Mutating a minibinder against a galectin

The target is a galectin from a jawed vertebrate, or possibly one domain of it.

Target sequence: MPKQKNFELHSLDLTPGSTIKIKGKVLDDASRFSLNLGRDLEDLALHFTPRFDDGIDGCVIVCNSKCCGSWEAEHRDKNFPFSTGTEVKLTIEFKGDVFTIKLPNGHEVEFPNRHSFEKISYLNVSGDFEVTSIKFD

Starting minibinder: MNRSITLTFNEEGGLDAFVRISAGGEIVSEEEQNLGKDPDKIINFFLENEFTASEFEAVLQHLGFSEEEVEEYKEEYEELLEALR

Computed backbone of the complex, before any changes:
């Protein structure tokens, strides 16, 4: 059996000003993990994916959005403050026009709300990342 | 008054809950509870803190309850939520 299952929340009511704080352990043999926000798996406002072994960039953070099942334009950030086998804290703020993701080293990744979601009703954390705590405000 | 709740999935396979209440940037109270894998304790804590049925479901799934157990407890939780309204 795999060591990690997806952590998935439906029927959320995240509106502008909402913050999501998640801690988890990056697995010892991690290849990638993702945090996804949107309406469902077919319509994602934010797909945030640290990759440890990306074929082009090696260690890189890739962000994207998904509309009607189709991935859109990637944003890549080589500021990569993740290590396998460590616990990390991710802080995501939905500001309305943008999402900001605060990284462990204090650097922030900003990603536009391309499709003007007024509410985020779906959260998914998947891949080589074991959720160990989640904070509700 | 601001209330925050941190749920932790502990190494024993159970659930710990940490509740912090603050006002004006000052901490008014902090409380930690070991809920374990006890569905009655989890239900009572979630009802007291107004968690949604979807949040309840996700937490039970992550704790490793079977699909049938999750469905049964979610139905109970939904009934209890409705009775409080």
């Amino acid at each position: 059996m795999p060591k990690q299952k997806n952590f998935e929340l439906h029927s959320l009511d995240l509106t502008p000003g909402s913050t999501i704080k998640i801690k988890g352990k990056v697995l010892d043999d991690a290849s990638r993990f993702s945090l996804n926000l949107g309406r469902d798996l077919e319509d994602l406002a934010l797909h945030f994916t640290p990759r440890f072994d990306d074929g082009i960039d090696g260690c890189v953070i890739v962000c994207n959005s998904k509309c009607c099942g189709s991935w859109e334009a990637e944003h890549r950030d080589k500021n990569f403050p993740f290590s396998t086998g460590t616990e990390v804290k991710l802080t995501i703020e939905f500001k309305g026009d943008v999402f900001t993701i605060k990284l462990p080293n204090g650097h922030e990744v900003e990603f536009p709300n391309r499709h003007s979601f007024e509410k985020i009703s779906y959260l998914n954390v998947s891949g080589d990342f074991e959720v160990t705590s989640i904070k509700f405000d | 008054m601001n209330r925050s709740i941190t749920l932790t999935f502990n190494e024993e396979g159970g659930l710990d809950a940490f509740v912090r209440i603050s006002a004006g940037g000052e901490i008014v109270s902090e409380e930690e509870q070991n809920l374990g894998k006890d569905p009655d304790k989890i239900i009572n804590f979630f009802l007291e803190n107004e968690f949604t049925a979807s949040e309840f479901e996700a937490v039970l799934q992550h704790l490793g309850f079977s699909e049938e157990e999750v469905e049964e407890y979610k139905e109970e939780y939904e009934e209890l939520l409705e009775a409080l309204r």

Every structure and effect on binding described here was predicted computationally rather than measured.

Trial 1 changed the binder's His62 to Tyr. Predicted binding was better than that of the starting design. From the second helix, His62 had packed on the target's Phe7 and hydrogen-bonded to the backbone of its Val131. Tyrosine kept both interactions, added packing on the target's Lys5, Asn6 and Val131, and formed a backbone hydrogen bond with that Lys5. The larger ring probably covered this patch more fully while still offering a polar tip. Elsewhere, binder Phe9 lost its packing on target Thr132, and binder Arg20 came close to target Lys135. This variant became the current lead.

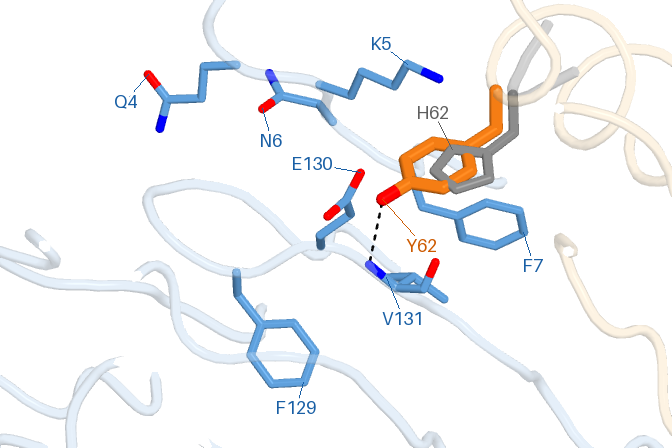
His62 to Tyr beside the target's Lys5, Asn6, Phe7 and Val131, with the old side chain gray, the new one orange and target residues blue. Each close-up shows one of several predicted models, with close polar atoms joined by dashes; the text follows the consensus of the predictions, so the two can differ.

Trial 2 changed Arg20, on the binder's second strand, to Glu. The predicted interface was about as good as the current lead's. Reversing the charge removed the pairing of like charges with the target's Lys135, but glutamate found no lasting contact of its own. The apparent repulsion probably cost little, and Arg20 stayed.

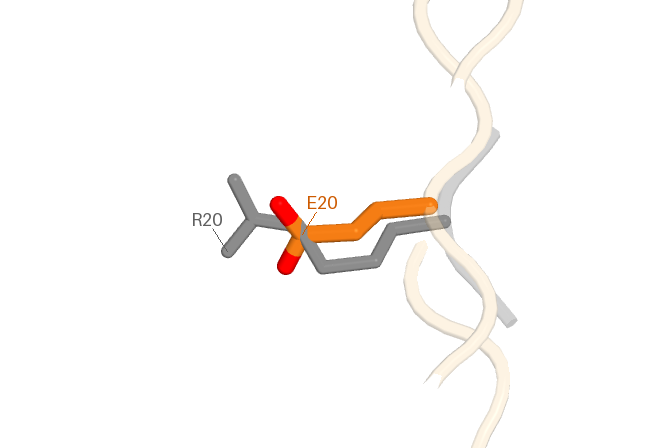
Arg20 to Glu, with no target residue near enough to be drawn.

Trial 3 combined Glu55 to Asn, Ala58 to Gly and Leu81 to Glu. In the modelled complex, this variant bound far more favorably than the current lead. On the second helix, Glu55 had rested against the target's Leu9, whereas Asn55 hydrogen-bonded to the backbone of its His10. Ala58 had packed on the target's Phe7 and Leu9, while Gly58 only grazed its Glu8 and Leu9. Position 81, in the third helix, had no steady target contact before or after.

The binder's first strand adjusted too: Thr6 packed on target Lys135, Phe9 on target Phe7, and Leu7 traded target Phe136 for Ile134. Smaller side chains may have let the helix settle more comfortably, though no single mutation could be credited. All three were carried forward.

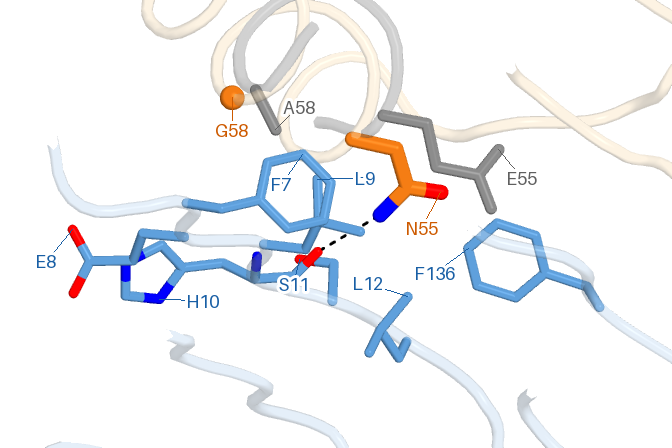
Glu55 to Asn and Ala58 to Gly, with the target's Phe7, Glu8, Leu9 and His10.

Trial 4 made Leu7 to Gln, Phe51 to Ile and Val59 to Ala. Predicted engagement with the target fell sharply, and the binder took a different pose. Leu7 had packed on the target's Ile134 and paired with it backbone to backbone, as neighboring strands do in a sheet. Gln7 paired instead with the target's Glu8 and His10 and lay against its Leu9. Loop residue 51 lost its packing on target Phe136, and helix residue 59 its faint contact with target Leu9. Shedding so much hydrophobic surface may have undermined the original arrangement. The variant was dropped.

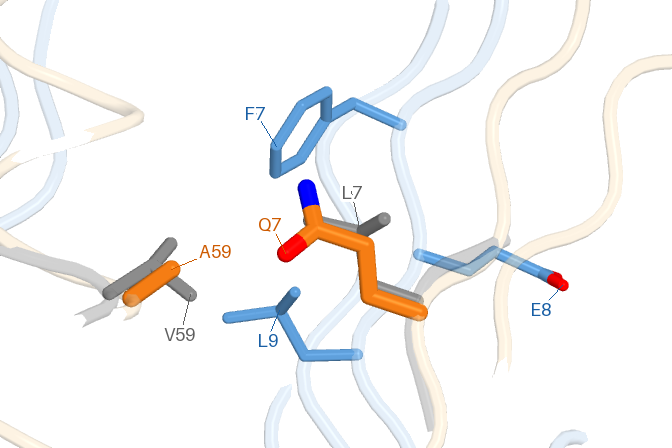
Leu7 to Gln and Val59 to Ala near the target's Phe7, Glu8 and Leu9, with the earlier binder superposed on the variant's pose.

Trial 5 introduced Leu7 to Ile, Gly58 to Asn and Tyr62 to Trp. Together they appeared to leave predicted affinity much lower. Ile7 kept the backbone pairing with target Ile134 and added a hydrogen bond to target Ser133, but no longer packed on Ile134. Asn58 packed on and hydrogen-bonded to target Glu8, and Trp62 reached target Glu130 while losing the bond to target Lys5. Meanwhile the binder's Ser4, Thr52 and Ser54 came away from the target's Asp137, Ser11 and His10, respectively. Added bulk may have propped the helix away from the surface. None of these mutations was kept.

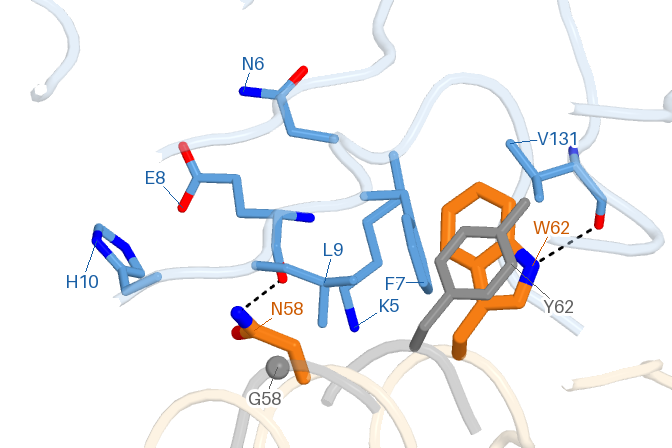
Tyr62 to Trp and Gly58 to Asn, with the target's Lys5, Phe7, Glu8 and Val131.

Trial 6 changed Leu7 to Ala, Glu11 to Val and Leu63 to Ala. Predicted binding was far worse than the current lead's, and the binder could not be placed with confidence. Loop residue Glu11 had made no steady target contact, and Leu63 had only brushed the target's Lys5. Removing the leucine that covered target Ile134 was a plausible cause, although the other mutations could have disturbed the binder's own fold. The lead stood.

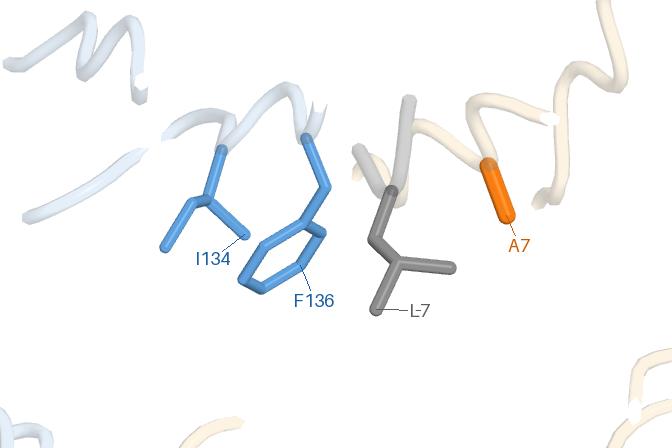
Leu7 to Ala beside the target's Ile134 and Phe136, with the variant superposed on the earlier pose.

Trial 7 combined Arg3 to His, Phe9 to Ala and Tyr62 to Met. The predicted interface was much poorer, with no reliable placement, and the variant was discarded. Arg3 had merely skimmed the target's Phe136 and Asp137. Phe9 and Tyr62, however, had both packed on the target's Phe7 and Val131, one from the strand and the other from the helix. Losing both rings probably left that hydrophobic patch poorly covered.

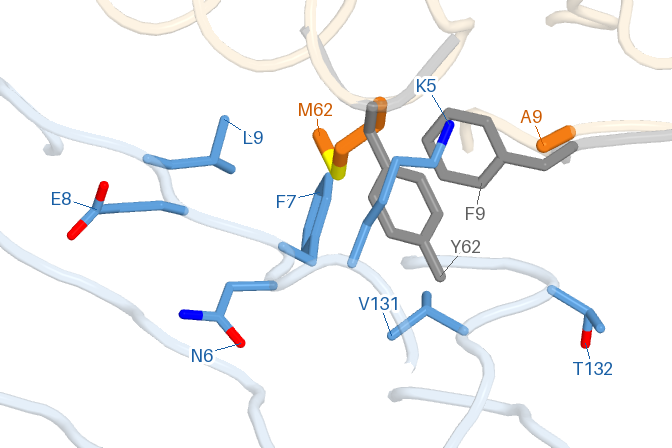
Tyr62 to Met and Phe9 to Ala near the target's Phe7, Val131 and Thr132, with the variant superposed on the earlier pose.

Trial 8 changed Asn10, on the first strand, to Gln. In the modelled complex, the variant bound less favorably than the current lead and was not adopted. Neither amide made steady contact with the target, so the contacts did not explain the loss.

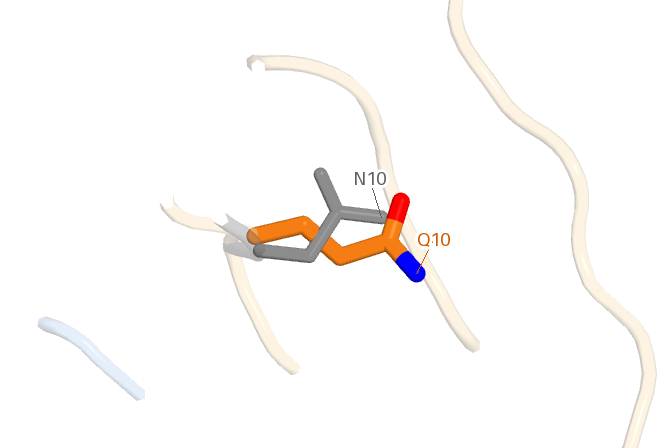
Asn10 to Gln, with no target residue within drawing range.

Trial 9 made Ser4 to Ala, Leu7 to Ile and Leu63 to Lys. Predicted engagement faded greatly. Ala4 gave up serine's packing on target Asp137 for glancing contacts, and Lys63 lost the light touch on target Lys5. Ile7 again held the backbone pairing with target Ile134 without packing on it. Isoleucine branches closer to the backbone than leucine and may not reach the same surface, though it was not tested alone. The lead was unchanged.

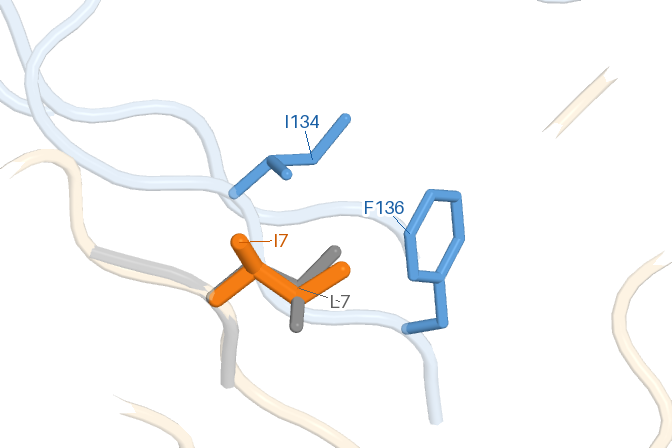
Leu7 to Ile, with the target's Ile134 and Phe136.

Trial 10 changed Gln61, on the second helix, to Glu. This appeared to leave predicted affinity far lower, and it was rejected. Both side chains only grazed the target's Lys5. A negative charge near a lysine might look attractive, but no salt bridge formed, and the contacts offered no reason for so large a drop.

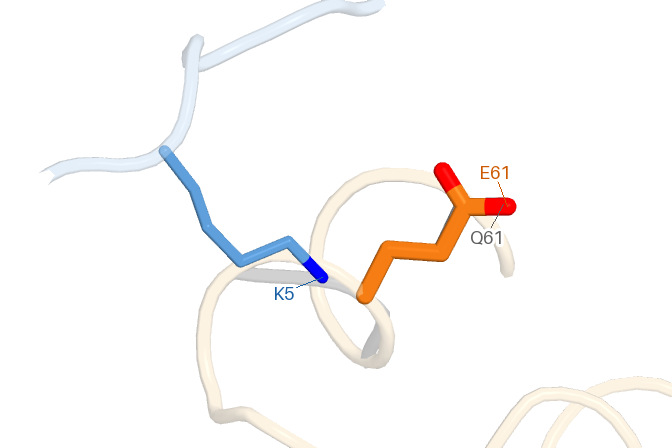
Gln61 to Glu beside the target's Lys5.

Trial 11 combined Asn10 to Gln, Glu50 to Asp and Gln61 to Lys. Predicted binding was better than the current lead's. Position 10 and loop position 50 had no steady target contact before or after, and Lys61 lost the faint one with target Lys5, so direct contacts could not account for the gain. Gln10 alone had been unfavorable, which suggested that the benefit came from the other mutations or from the combination. All three entered the new lead.

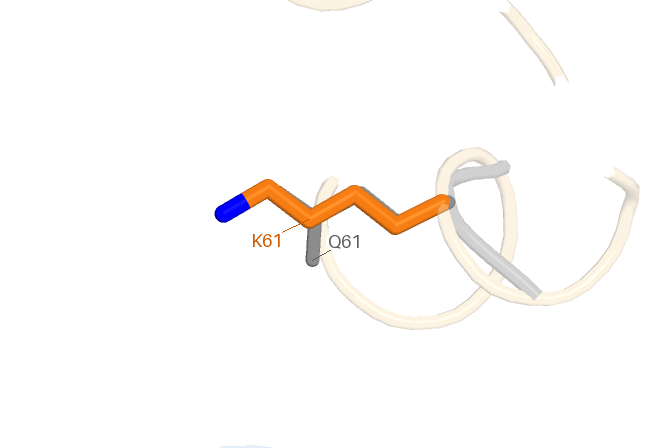
Gln61 to Lys, with no target residue close enough to appear.

Trial 12 changed Phe9 to Ile. The predicted interface was far weaker than the current lead's. Phenylalanine had packed on the target's Phe7, Val131 and Thr132, whereas isoleucine retained only the backbone pairing with Thr132. Along the same strand, binder Leu7 lost its packing on target Ile134 and binder Thr8 on target Ser133, while binder Ser4 exchanged packing on target Asp137 for a hydrogen bond. The ring seemed to help seat the whole strand, and Phe9 stayed.

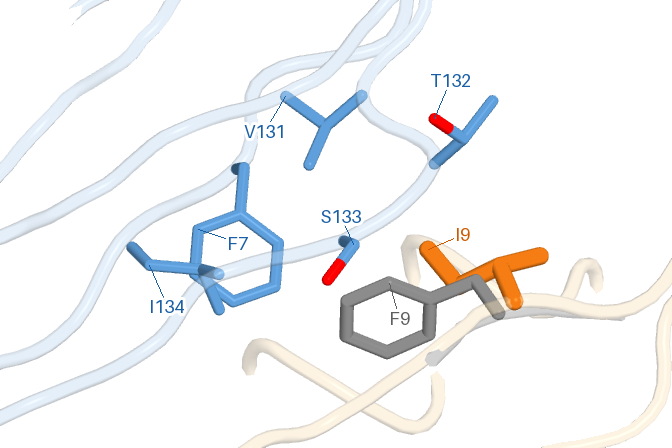
Phe9 to Ile, with the target's Phe7, Val131, Thr132 and Ile134.

Trial 13 changed Phe9 to Leu. In the modelled complex, this variant bound far less favorably. Leucine preserved the backbone pairing and the packing on target Val131 and Thr132, but missed target Phe7. Binder Leu7 again slipped off target Ile134, and binder Ser4 made the same exchange as before. Hydrophobicity alone was apparently insufficient, perhaps because a broad, flat ring was needed to span the patch. The mutation was left behind.

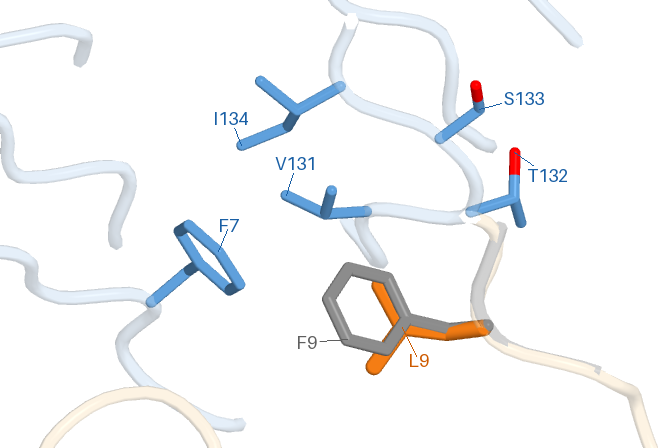
Phe9 to Leu, with the target's Phe7, Val131, Thr132 and Ile134.

Trial 14 introduced Leu7 to Phe, Phe9 to Tyr and Phe51 to Asn. Predicted engagement dropped steeply. Phe7 in the binder kept its hold on target Ile134, added packing on target Phe136 and hydrogen-bonded to target Ser133. Tyr9, however, lost target Val131, Asn51 lost the light contact with target Phe136, and binder Thr8 left target Ser133. Larger rings may have crowded the strand, or the polar Asn51 may have unsettled its loop. The lead was retained.

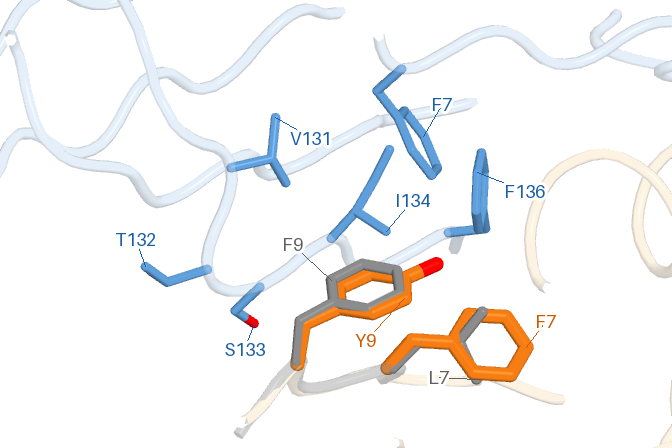
Phe9 to Tyr and Leu7 to Phe, with the target's Phe7, Val131, Ile134 and Phe136.

Trial 15 made Arg3 to Lys, Phe9 to Tyr and Asn55 to His. These appeared to leave predicted affinity much lower, with no trustworthy pose, and none was kept. Arg3 had been marginal, but Phe9 had covered the patch around target Val131 and Asn55 had bonded to the backbone of target His10. An extra hydroxyl at position 9 or a ring at 55 might have fitted poorly, though the effects could not be separated.

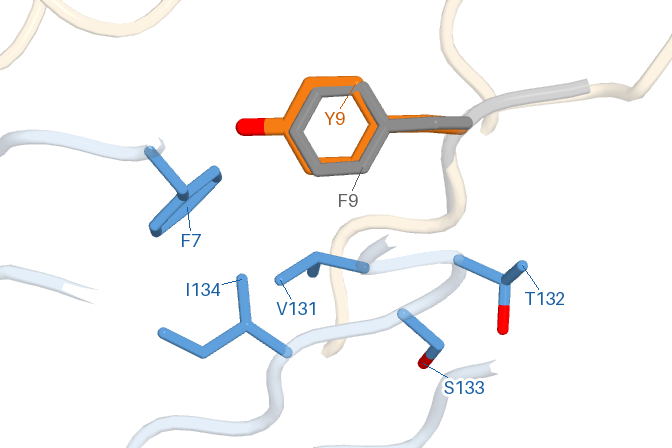
Phe9 to Tyr near the target's Phe7, Val131 and Thr132.

Trial 16 combined Ser4 to Arg, Ser54 to Val and Asn55 to Gln. Predicted binding was far worse than the current lead's. Arg4 added a salt bridge to target Asp137, Val54 still packed on target His10, and Gln55 bonded to the backbone of both target His10 and Ser11. Even the closeness of binder Arg20 to target Lys135 disappeared. These appealing contacts did not explain the result, a reminder that more interactions need not mean a better design. The variant was set aside.

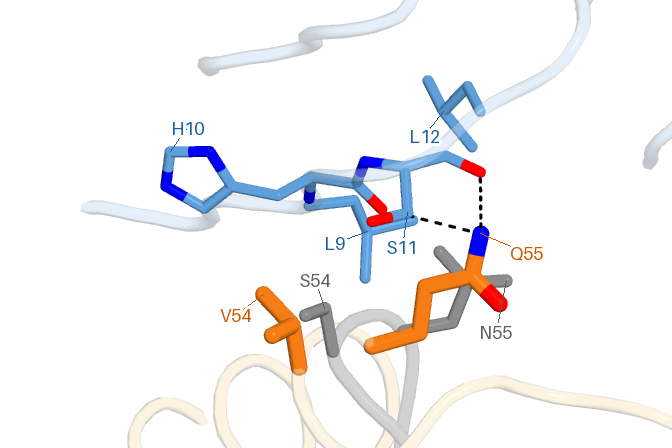
Asn55 to Gln and Ser54 to Val, with the target's Leu9, His10 and Ser11.

Trial 17 changed Phe51 to Tyr. The predicted interface was much worse, so Phe51 remained. Both rings made only slight contact with the target's Phe136, leaving the loss unexplained by contacts. The hydroxyl may have been hard to accommodate among the binder's own side chains.

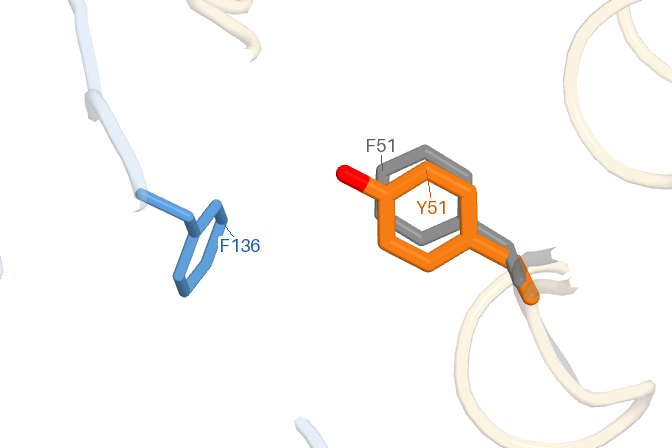
Phe51 to Tyr beside the target's Phe136.

Trial 18 introduced Ser4 to Lys, Ile5 to Tyr and Leu7 to Ile. The variant was predicted to bind far less favorably, and its position on the target was uncertain. The original residues had lined the first strand, with Ser4 against target Asp137, Ile5 paired with the backbone of target Phe136, and Leu7 on target Ile134. Reshaping all three probably disrupted the fit between the strands, and they were left as they had been.

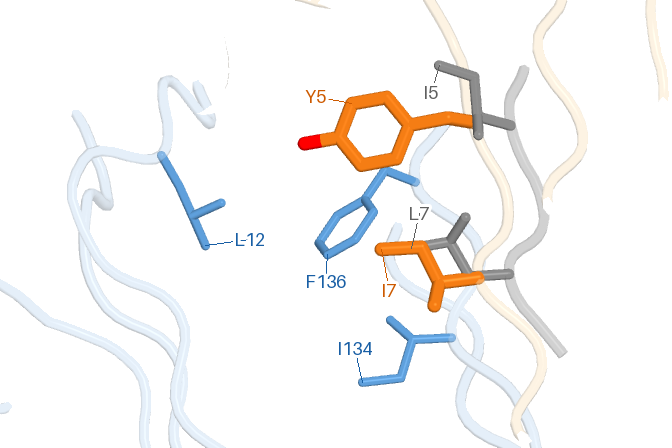
Leu7 to Ile and Ile5 to Tyr, with the target's Leu12, Ile134 and Phe136.

The best design overall was the lead from trial 11, carrying Asn10 to Gln, Glu50 to Asp, Glu55 to Asn, Ala58 to Gly, Gln61 to Lys, His62 to Tyr and Leu81 to Glu. Its interface was modelled with confidence, and its predicted binding was far better than the starting design's.

Final sequence: MNRSITLTFQEEGGLDAFVRISAGGEIVSEEEQNLGKDPDKIINFFLENDFTASNFEGVLKYLGFSEEEVEEYKEEYEELEEALR

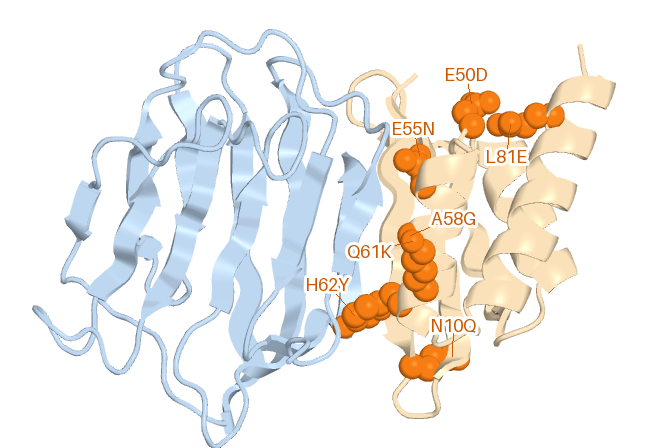
The whole final complex, with the target pale blue, the binder pale orange and side chains that differ from the start as orange spheres.

For this target, the predictions favor a binder strand that pairs through positions 5, 7 and 9 with the backbone of the target's Phe136, Ile134 and Thr132, with a helix alongside. They favor phenylalanine at binder position 9 and tyrosine at 62, together covering the target's Phe7 and Val131, and leucine at 7 against its Ile134. Along the helix they favor compact residues, with Ser54 and Asn55 at the target's His10 and glycine at 58, although these and Leu7 were only ever varied in combinations.

The predictions disfavor trading the binder's Phe9 for an aliphatic side chain, adding a hydroxyl to its Phe51 or placing glutamate at 61. Variants that replaced binder Leu7 or enlarged the helix face also fared poorly, and a new salt bridge or hydrogen bond was no guarantee of better predicted binding.